# Nanobody substitutions against a polymerase nucleotidyl transferase domain-containing protein

Target sequence: MSRKNIEAEIRYITRQLIEKYSPERVILFGSAVRGDFGPDSDLDFLIIKKKTPRRRIDRMHELRDLIDYHVATDFLIYRPDEFEKRIRMGDPFLKIVLQEGKVLYG

Starting nanobody, numbered sequentially: EVQLVESGGGLVQPGGSLRLSCAASGFTIFLDTMYWVRQAPGKGLEWVSEISLFGGTTKYPDSVKGRFTISRDNAKNTLYLQMNSLRPEDTAVYYCAKISKNYLLGPTKYRGQGTLVTVSS

Folding the sequences together gives this model.
């Protein structure tokens, strides 16, 4: 898959998130941002949304029912208070996402 | 929707102090880099202060550095500007501001209606 095709997929996913999911924040992270995205790479999105189910699996089901995508894609979904708490506790993964990630919305 | 409401302005003598507040709604303040800007009578907008995500980094132009302090209270979703050692040239309408990003449509700048600070003897 070419770089232009990956960028088109990112736009396609972002448009649907904005229009159908109404998140507070969408952050692209991982290989797509670092510049080492390859043919078999996944897209990685971190999403902050105020009103979500409590259970992680229910959040994923809700999102997958709303949007289409053609590339393997991972979604990490946090409520704002959950995200703040994890950052304040020093979560090293979320620090990397904030340092490396590209804010697509919010 | 994003709304920002500034308060705390007023008349103060040179050398005095004021604390401005900015109540934010429609977004979570700790997720954003937040700004204070001001507009003196008949002048353009001037950047006054910036606070990064989670308050880790603050920045100021030389004109206010050491006198002004930006801070926020995430629980109250409120941004503050502490202004000390005020001078007549600090007279301006002060606004809090943010930039929201949109990969498809480009950024949107938000600011409130502002609060007037007058520094005079």
């Amino acid at each position: 898959m070419s770089r232009k095709n990956i960028e088109a997929e990112i736009r396609y996913i972002t448009r649907q998130l904005i229009e159908k999911y109404s998140p507070e924040r969408v952050i692209l992270f991982g290989s797509a941002v670092r510049g080492d995205f390859g043919p078999d790479s996944d897209l990685d999105f971190l999403i902050i949304k105020k009103k979500t189910p409590r259970r992680r699996i229910d959040r994923m089901h809700e999102l997958r029912d709303l949007i289409d995508y053609h590339v393997a894609t991972d979604f990490l979904i946090y409520r704002p208070d959950e995200f703040e708490k994890r950052i304040r506790m020093g979560d090293p993964f979320l620090k990397i996402v904030l340092q490396e990630g590209k804010v697509l919305y919010g | 929707e994003v709304q920002l409401v500034e308060s705390g302005g007023g008349l103060v003598q040179p050398g005095g102090s004021l604390r401005l507040s900015c109540a934010a709604s429609g977004f979570t303040i700790f997720l954003d880099t937040m700004y204070w800007v001001r507009q003196a009578p008949g002048k353009g907008l001037e950047w006054v202060s910036e606070i990064s995500l989670f308050g880790g980094t603050t920045k100021y132009p030389d004109s206010v550095k050491g006198r002004f302090t930006i801070s926020r209270d995430n629980a109250k979703n409120t941004l503050y500007l502490q202004m000390n050692s005020l001078r007549p040239e600090d007279t301006a309408v002060y606004y809090c501001a943010k930039i929201s990003k949109n990969y498809l449509l480009g950024p949107t700048k938000y600011r409130g209606q502002g609060t007037l600070v007058t520094v005079s003897s």

Every structure and outcome here is a computer prediction, not a laboratory measurement.

## CDR3 and CDR1

Problem: How does the binder fare with Asn102 to Tyr in CDR3?

Solution: It is predicted to bind far more weakly than the starting design, which remains the reference. Asn102 only grazes target Ile18, Leu104 and Tyr105. A ring may not fit there, but the variant has no reliable pose to confirm this.

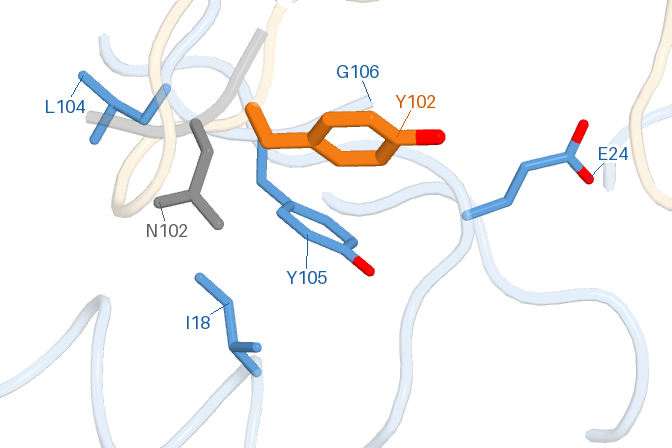
Asn102 to Tyr overlaid on the earlier pose near target Ile18 and Tyr105, with the old side chain gray, the new orange and target residues blue. Each close-up shows one of several predicted models, with close polar atoms joined by dashes; only those that persist from model to model count as bonds in the text.

Problem: What follows from Phe30 to Glu with Asp32 to Met, both in CDR1?

Solution: The pair comes out far behind in the prediction. It removes a ring resting on target Pro80 and Glu84, and the charge behind a salt bridge to target Arg25. Either loss could matter, and the variant cannot be placed with confidence.

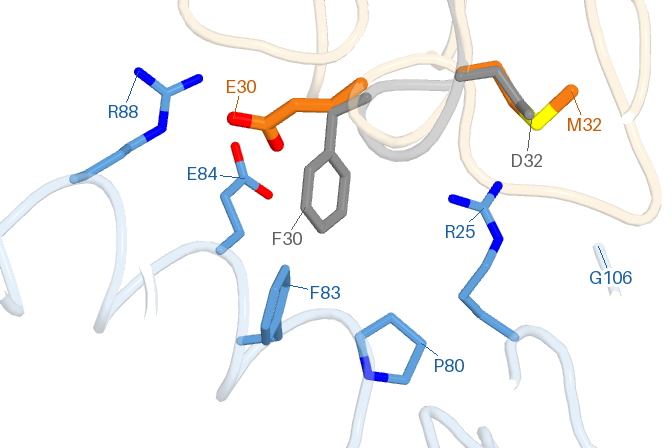
Phe30 to Glu and Asp32 to Met overlaid on the earlier pose near target Arg25, Pro80 and Glu84.

Problem: What does Asn102 to Asp in CDR3 do?

Solution: A weaker binder is expected. Asp102 settles against target Tyr105, but binder Leu104 loses target Thr14. Since the two side chains are similar in size, the new charge may be responsible.

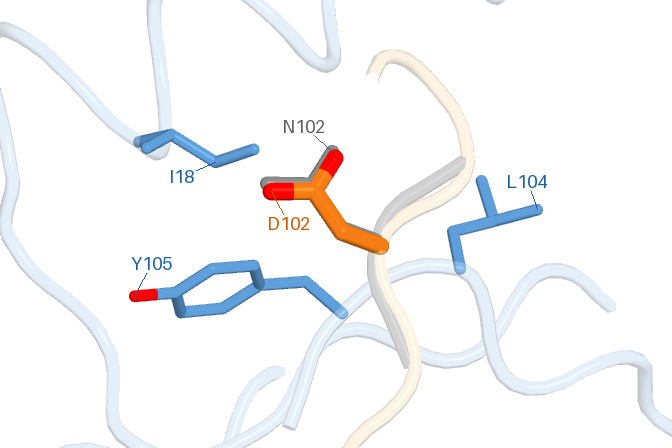
Asn102 to Asp beside target Ile18, Leu104 and Tyr105.

## CDR2

Problem: How does Leu53 to Asn in CDR2 compare?

Solution: It is predicted to bind more tightly and becomes the reference. Leu53 only brushes target Leu98, and Asn53 makes no lasting contact, while binder Phe30 shifts from target Pro80 to Ile87. The benefit may be indirect, through better hydrophobic seating of that ring.

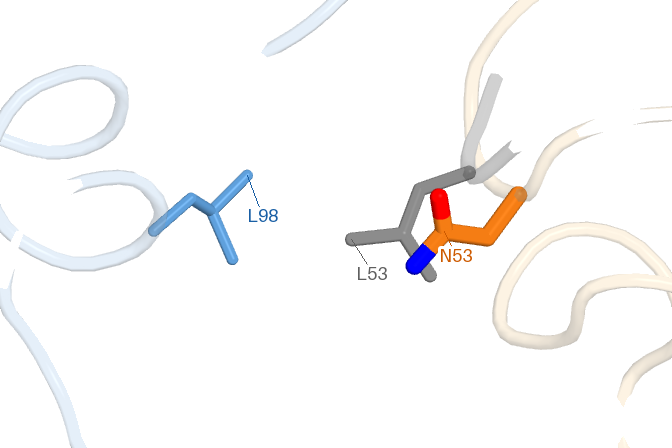
Leu53 to Asn near target Leu98.

## Contacts along CDR1 and CDR3

Problem: What happens with Leu31 to Met in CDR1 plus Leu104 to Ile in CDR3?

Solution: Predicted binding is much weaker. In the reference, Leu31 nestles against target Glu24, Ile48 and Phe83, and binder Leu104 lies along target Arg11, Thr14 and Arg15. The variant yields no dependable pose, and neither substitution can be singled out.

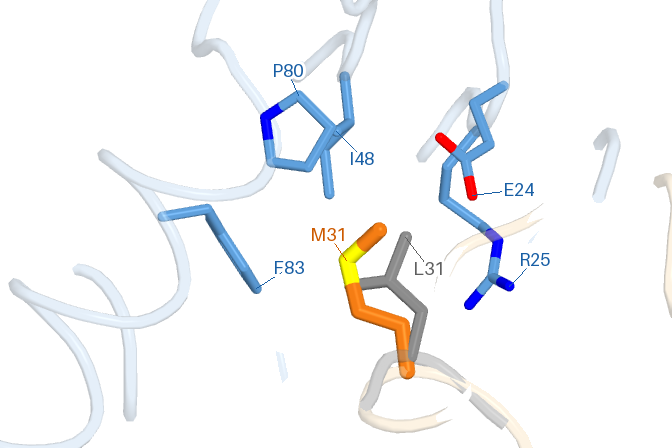
Leu31 to Met overlaid on the earlier pose near target Glu24, Ile48 and Phe83.

Problem: What is the effect of Phe30 to Pro in CDR1?

Solution: The design falls far behind in the prediction. Proline removes the ring that covers target Glu84 and Ile87, and it also restricts the backbone. Both are plausible costs, though the new placement is uncertain.

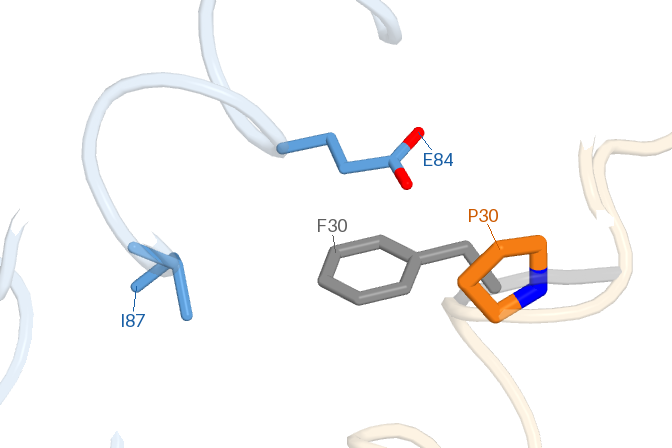
Phe30 to Pro overlaid on the earlier pose near target Glu84 and Ile87.

Problem: How do Tyr103 to Leu and Leu104 to Ile fare together in CDR3?

Solution: Predicted binding is about the same, so the reference stands. Leu103 keeps the backbone hydrogen bond to target Leu104 and trades target Lys102 for Thr14. Binder Ile104 gives up Thr14 but holds target Arg11 and Arg15, leaving much the same surface covered.

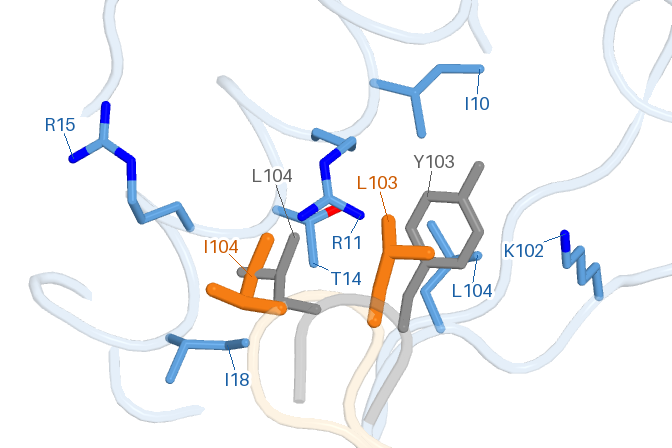
Tyr103 to Leu and Leu104 to Ile against target Arg11, Thr14, Arg15 and Leu104.

Problem: What comes of Phe27 to Tyr with Leu31 to Ser in CDR1?

Solution: This is expected to be a far weaker binder. Phe27 hardly reaches target Glu24, whereas Leu31 meets the hydrophobic target residues Ile48 and Phe83. Small, polar serine may fill that space poorly, but the substitutions are not separated and no trustworthy pose emerges.

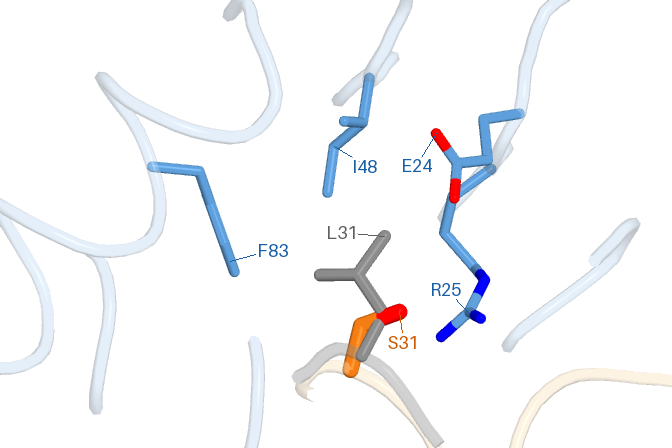
Leu31 to Ser overlaid on the earlier pose near target Ile48 and Phe83.

Problem: Where does Thr28 to Arg in CDR1 leave the design?

Solution: It comes out about level in the prediction and is not kept. Hydrogen bonds to target Glu24 and contact with Pro80 give way to a salt bridge with target Glu84. Binder Asn74 loses its hydrogen bond to that glutamate, and binder Lys98 nears the similarly charged target Arg25, so gains and losses may cancel.

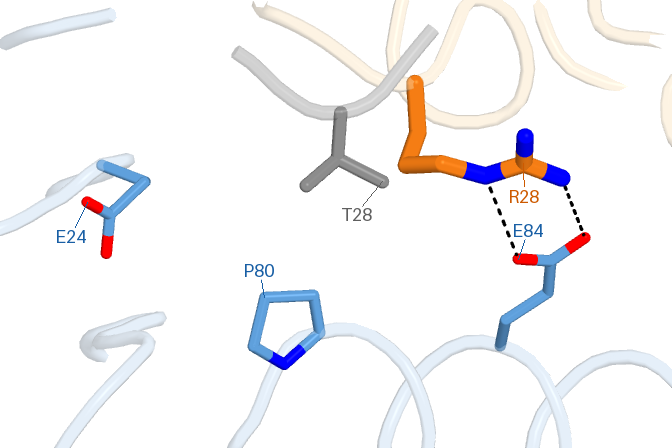
Thr28 to Arg among target Glu24, Pro80 and Glu84.

Problem: What about Thr28 to Met in CDR1 with Asn102 to Phe in CDR3?

Solution: The variant is predicted to bind far more weakly. Methionine cannot reproduce threonine's side-chain hydrogen bond to target Glu24, and position 102 again carries a ring. Without a credible pose, both remain suspects.

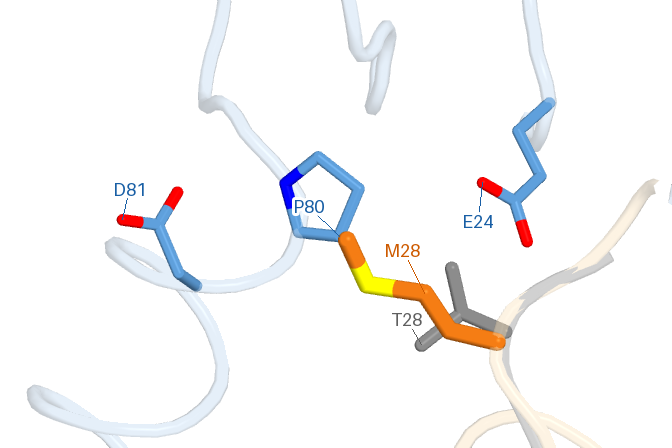
Thr28 to Met overlaid on the earlier pose near target Glu24 and Pro80.

Problem: How does Tyr103 to Leu in CDR3 do alone?

Solution: The prediction is essentially unchanged, and tyrosine stays. Like tyrosine, leucine touches target Arg11 and pairs with the backbone of target Leu104, suggesting that the aromatic ring is dispensable.

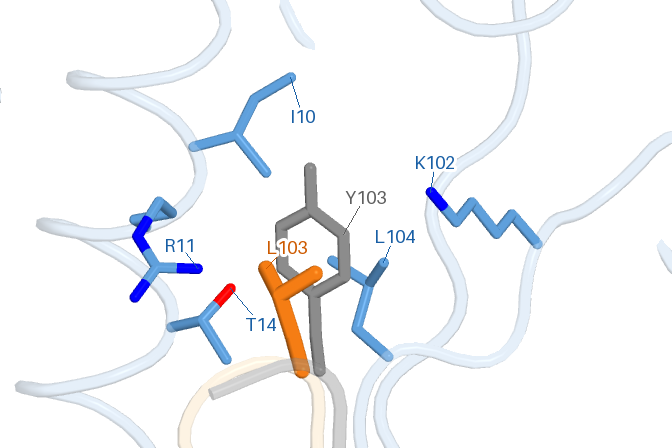
Tyr103 to Leu beside target Arg11, Thr14 and Leu104.

Problem: What results from Phe27 to Arg in CDR1?

Solution: It comes out behind in the prediction. Where phenylalanine only skims target Glu24, arginine leans on it and hydrogen bonds to its backbone. These added contacts do not explain the decline.

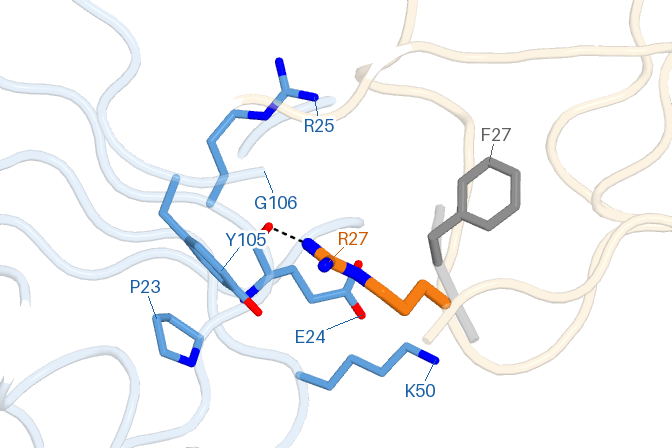
Phe27 to Arg near target Pro23, Glu24 and Arg25.

Problem: What happens when Thr28 to Arg accompanies Leu31 to Met in CDR1?

Solution: The pair is expected to make a stronger binder and becomes the reference. Arg28 leaves target Glu24 for a salt bridge with Glu84. Met31 exchanges target Glu24 and Ile48 for packing against Arg25 and Leu98, retaining Phe83 and the backbone hydrogen bond to Arg25. Binder Phe30 also gains target Phe83 and Leu98.

Arg28 alone is neutral, and Met31 fares badly in the trial with Thr28 and Ile104. The two substitutions may therefore cooperate to seat CDR1 on this hydrophobic patch.

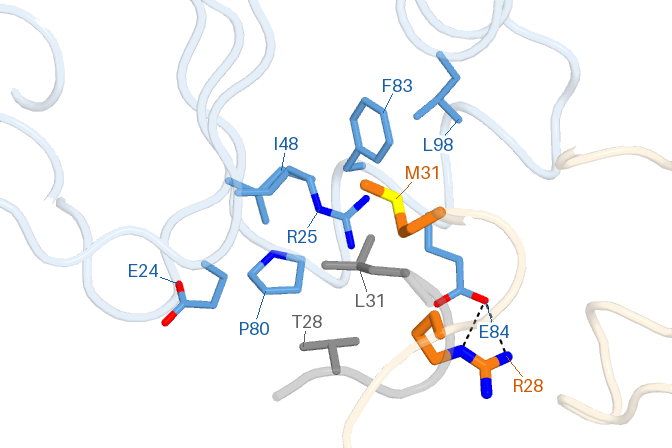
Thr28 to Arg and Leu31 to Met with target Arg25, Phe83, Glu84 and Leu98.

## Around target Arg25 and Leu98

Problem: How does Asp32 to Ser in CDR1 fare with Asn53 to Trp in CDR2?

Solution: Much weaker binding is predicted. Ser32 forfeits the salt bridge to target Arg25. Trp53 reaches target Phe83 and Leu98, but binder Met31 loses the former and Phe30 the latter, so the large ring may compete with CDR1. Either substitution could be responsible.

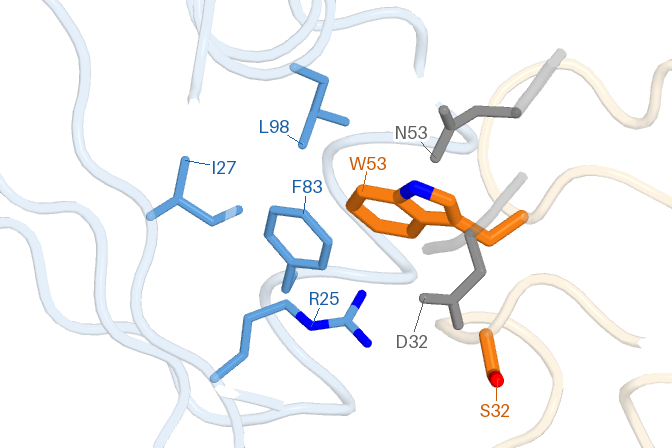
Asp32 to Ser and Asn53 to Trp near target Arg25, Phe83 and Leu98.

Problem: What does Phe54 to Tyr in CDR2 change?

Solution: The variant is expected to be a weaker binder. Phe54 sits among target Ile87, Lys95, Leu98 and Gln99, whereas Tyr54 hydrogen bonds to target Arg25 and rests on Phe83 and Leu98. Binder Phe30 and Met31 both lose target Leu98, suggesting that accommodating the hydroxyl disturbs nearby packing.

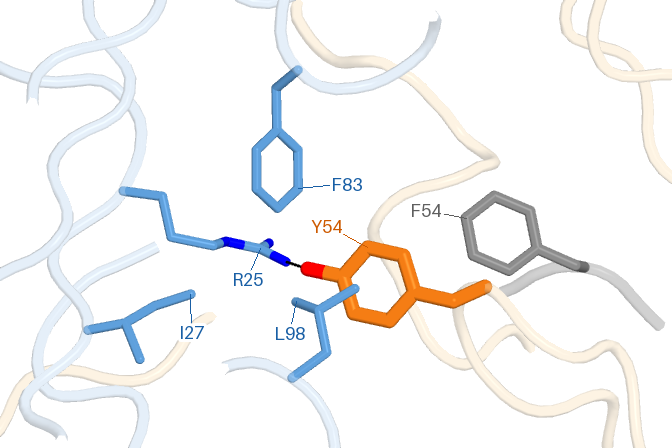
Phe54 to Tyr, with the old binder overlaid on the new pose, near target Arg25, Phe83 and Leu98.

## CDR3 and the middle of CDR1

Problem: What follows from Asp32 to Phe in CDR1 with Tyr103 to Asn in CDR3?

Solution: The prediction puts it far behind. Phe32 touches target Arg25 and Gly106 but cannot form a salt bridge. Asn103 keeps the backbone pairing with target Leu104 yet loses target Ile10, Arg11 and Lys102. Lost charge and lost packing may both contribute.

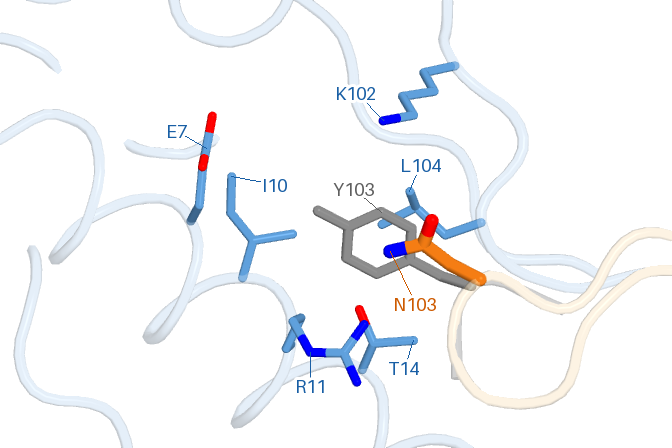
Tyr103 to Asn near target Ile10, Arg11, Lys102 and Leu104.

Problem: How do Leu104 to Ile and Lys109 to Met in CDR3 compare with the reference?

Solution: Tighter binding is predicted, and both are carried forward. Ile104 retains target Arg11 and Arg15 while losing Thr14, and position 109 has no stable target contact before or after. The contacts do not account for the gain, and neither substitution is tested alone.

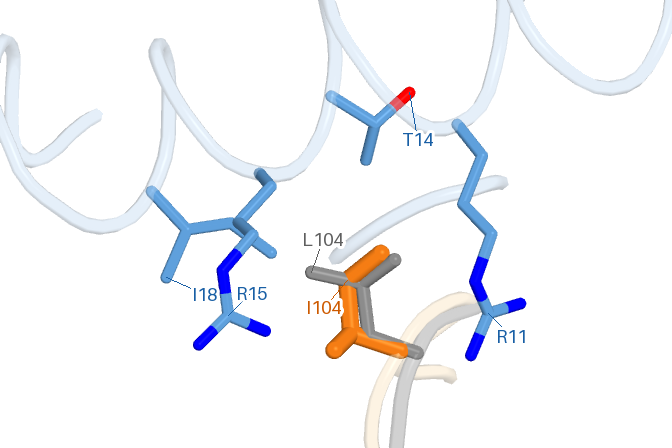
Leu104 to Ile along target Arg11, Thr14 and Arg15.

Problem: What is the effect of Asp32 to Glu in CDR1 with Ile99 to Thr in CDR3?

Solution: It is predicted to bind more weakly. Glu32 preserves the salt bridge to target Arg25, and Thr99 loses only a faint touch on target Gly106. The longer acid may fit less well, or threonine may alter CDR3, but the contacts leave this open.

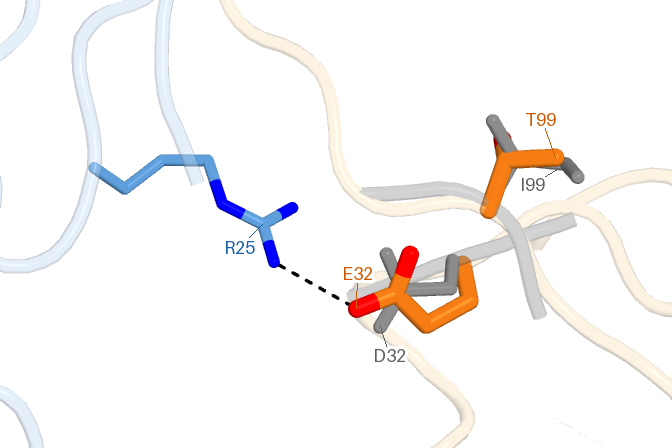
Asp32 to Glu and Ile99 to Thr with target Arg25.

Problem: What comes of Phe30 to Met with Asp32 to Asn in CDR1?

Solution: A far weaker binder is expected. Met30 holds target Glu84 and Ile87 but loses Phe83 and Leu98, while Asn32 offers target Arg25 a hydrogen bond in place of the salt bridge. Their separate costs are unknown.

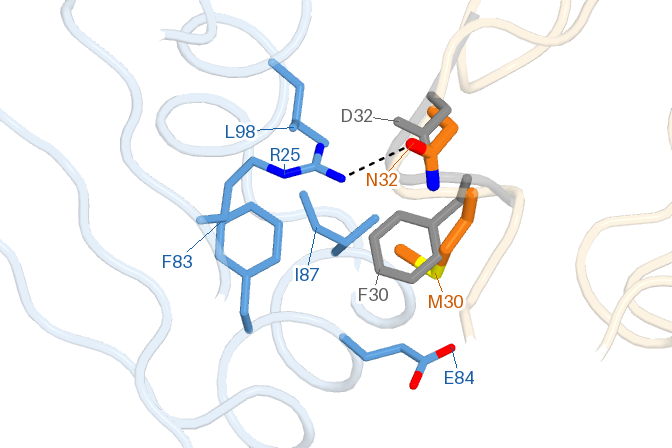
Phe30 to Met and Asp32 to Asn near target Arg25, Phe83, Ile87 and Leu98.

## The whole interface

The best design carries Thr28 to Arg, Leu31 to Met, Leu53 to Asn, Leu104 to Ile and Lys109 to Met. It comes out far ahead of the start in the prediction, with a confidently modelled interface.

Final sequence: EVQLVESGGGLVQPGGSLRLSCAASGFRIFMDTMYWVRQAPGKGLEWVSEISNFGGTTKYPDSVKGRFTISRDNAKNTLYLQMNSLRPEDTAVYYCAKISKNYILGPTMYRGQGTLVTVSS

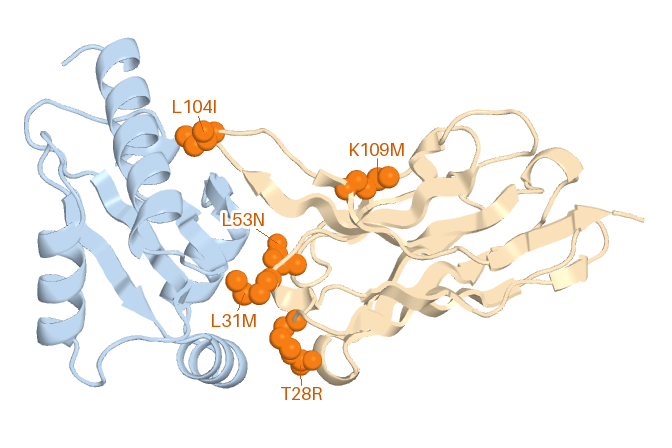
The final complex, with the target pale blue, the binder pale orange and the substituted side chains as orange spheres.

The predictions favor hydrophobic side chains over the target patch around Phe83, Ile87 and Leu98, supplied by binder Phe30, Met31 and Phe54. Salt bridges accompany them, from binder Asp32 to target Arg25 and from binder Arg28 to target Glu84, with Arg28 helping only alongside Met31. Every variant lacking Asp32 falls behind, although each carries a second substitution.

In CDR3, they favor backbone pairing of binder Lys101 and Tyr103 with target Gly106 and Leu104. Tyrosine or leucine at binder position 103, and a branched hydrophobic residue at 104, suit the target helix around Arg11. Asparagine is preferred at binder positions 53 and 102.

The predictions argue against arginine at binder position 27, proline at 30, tyrosine at 54, and an acid or aromatic ring at 102. A new contact alone does not ensure tighter predicted binding, especially when neighboring residues lose theirs.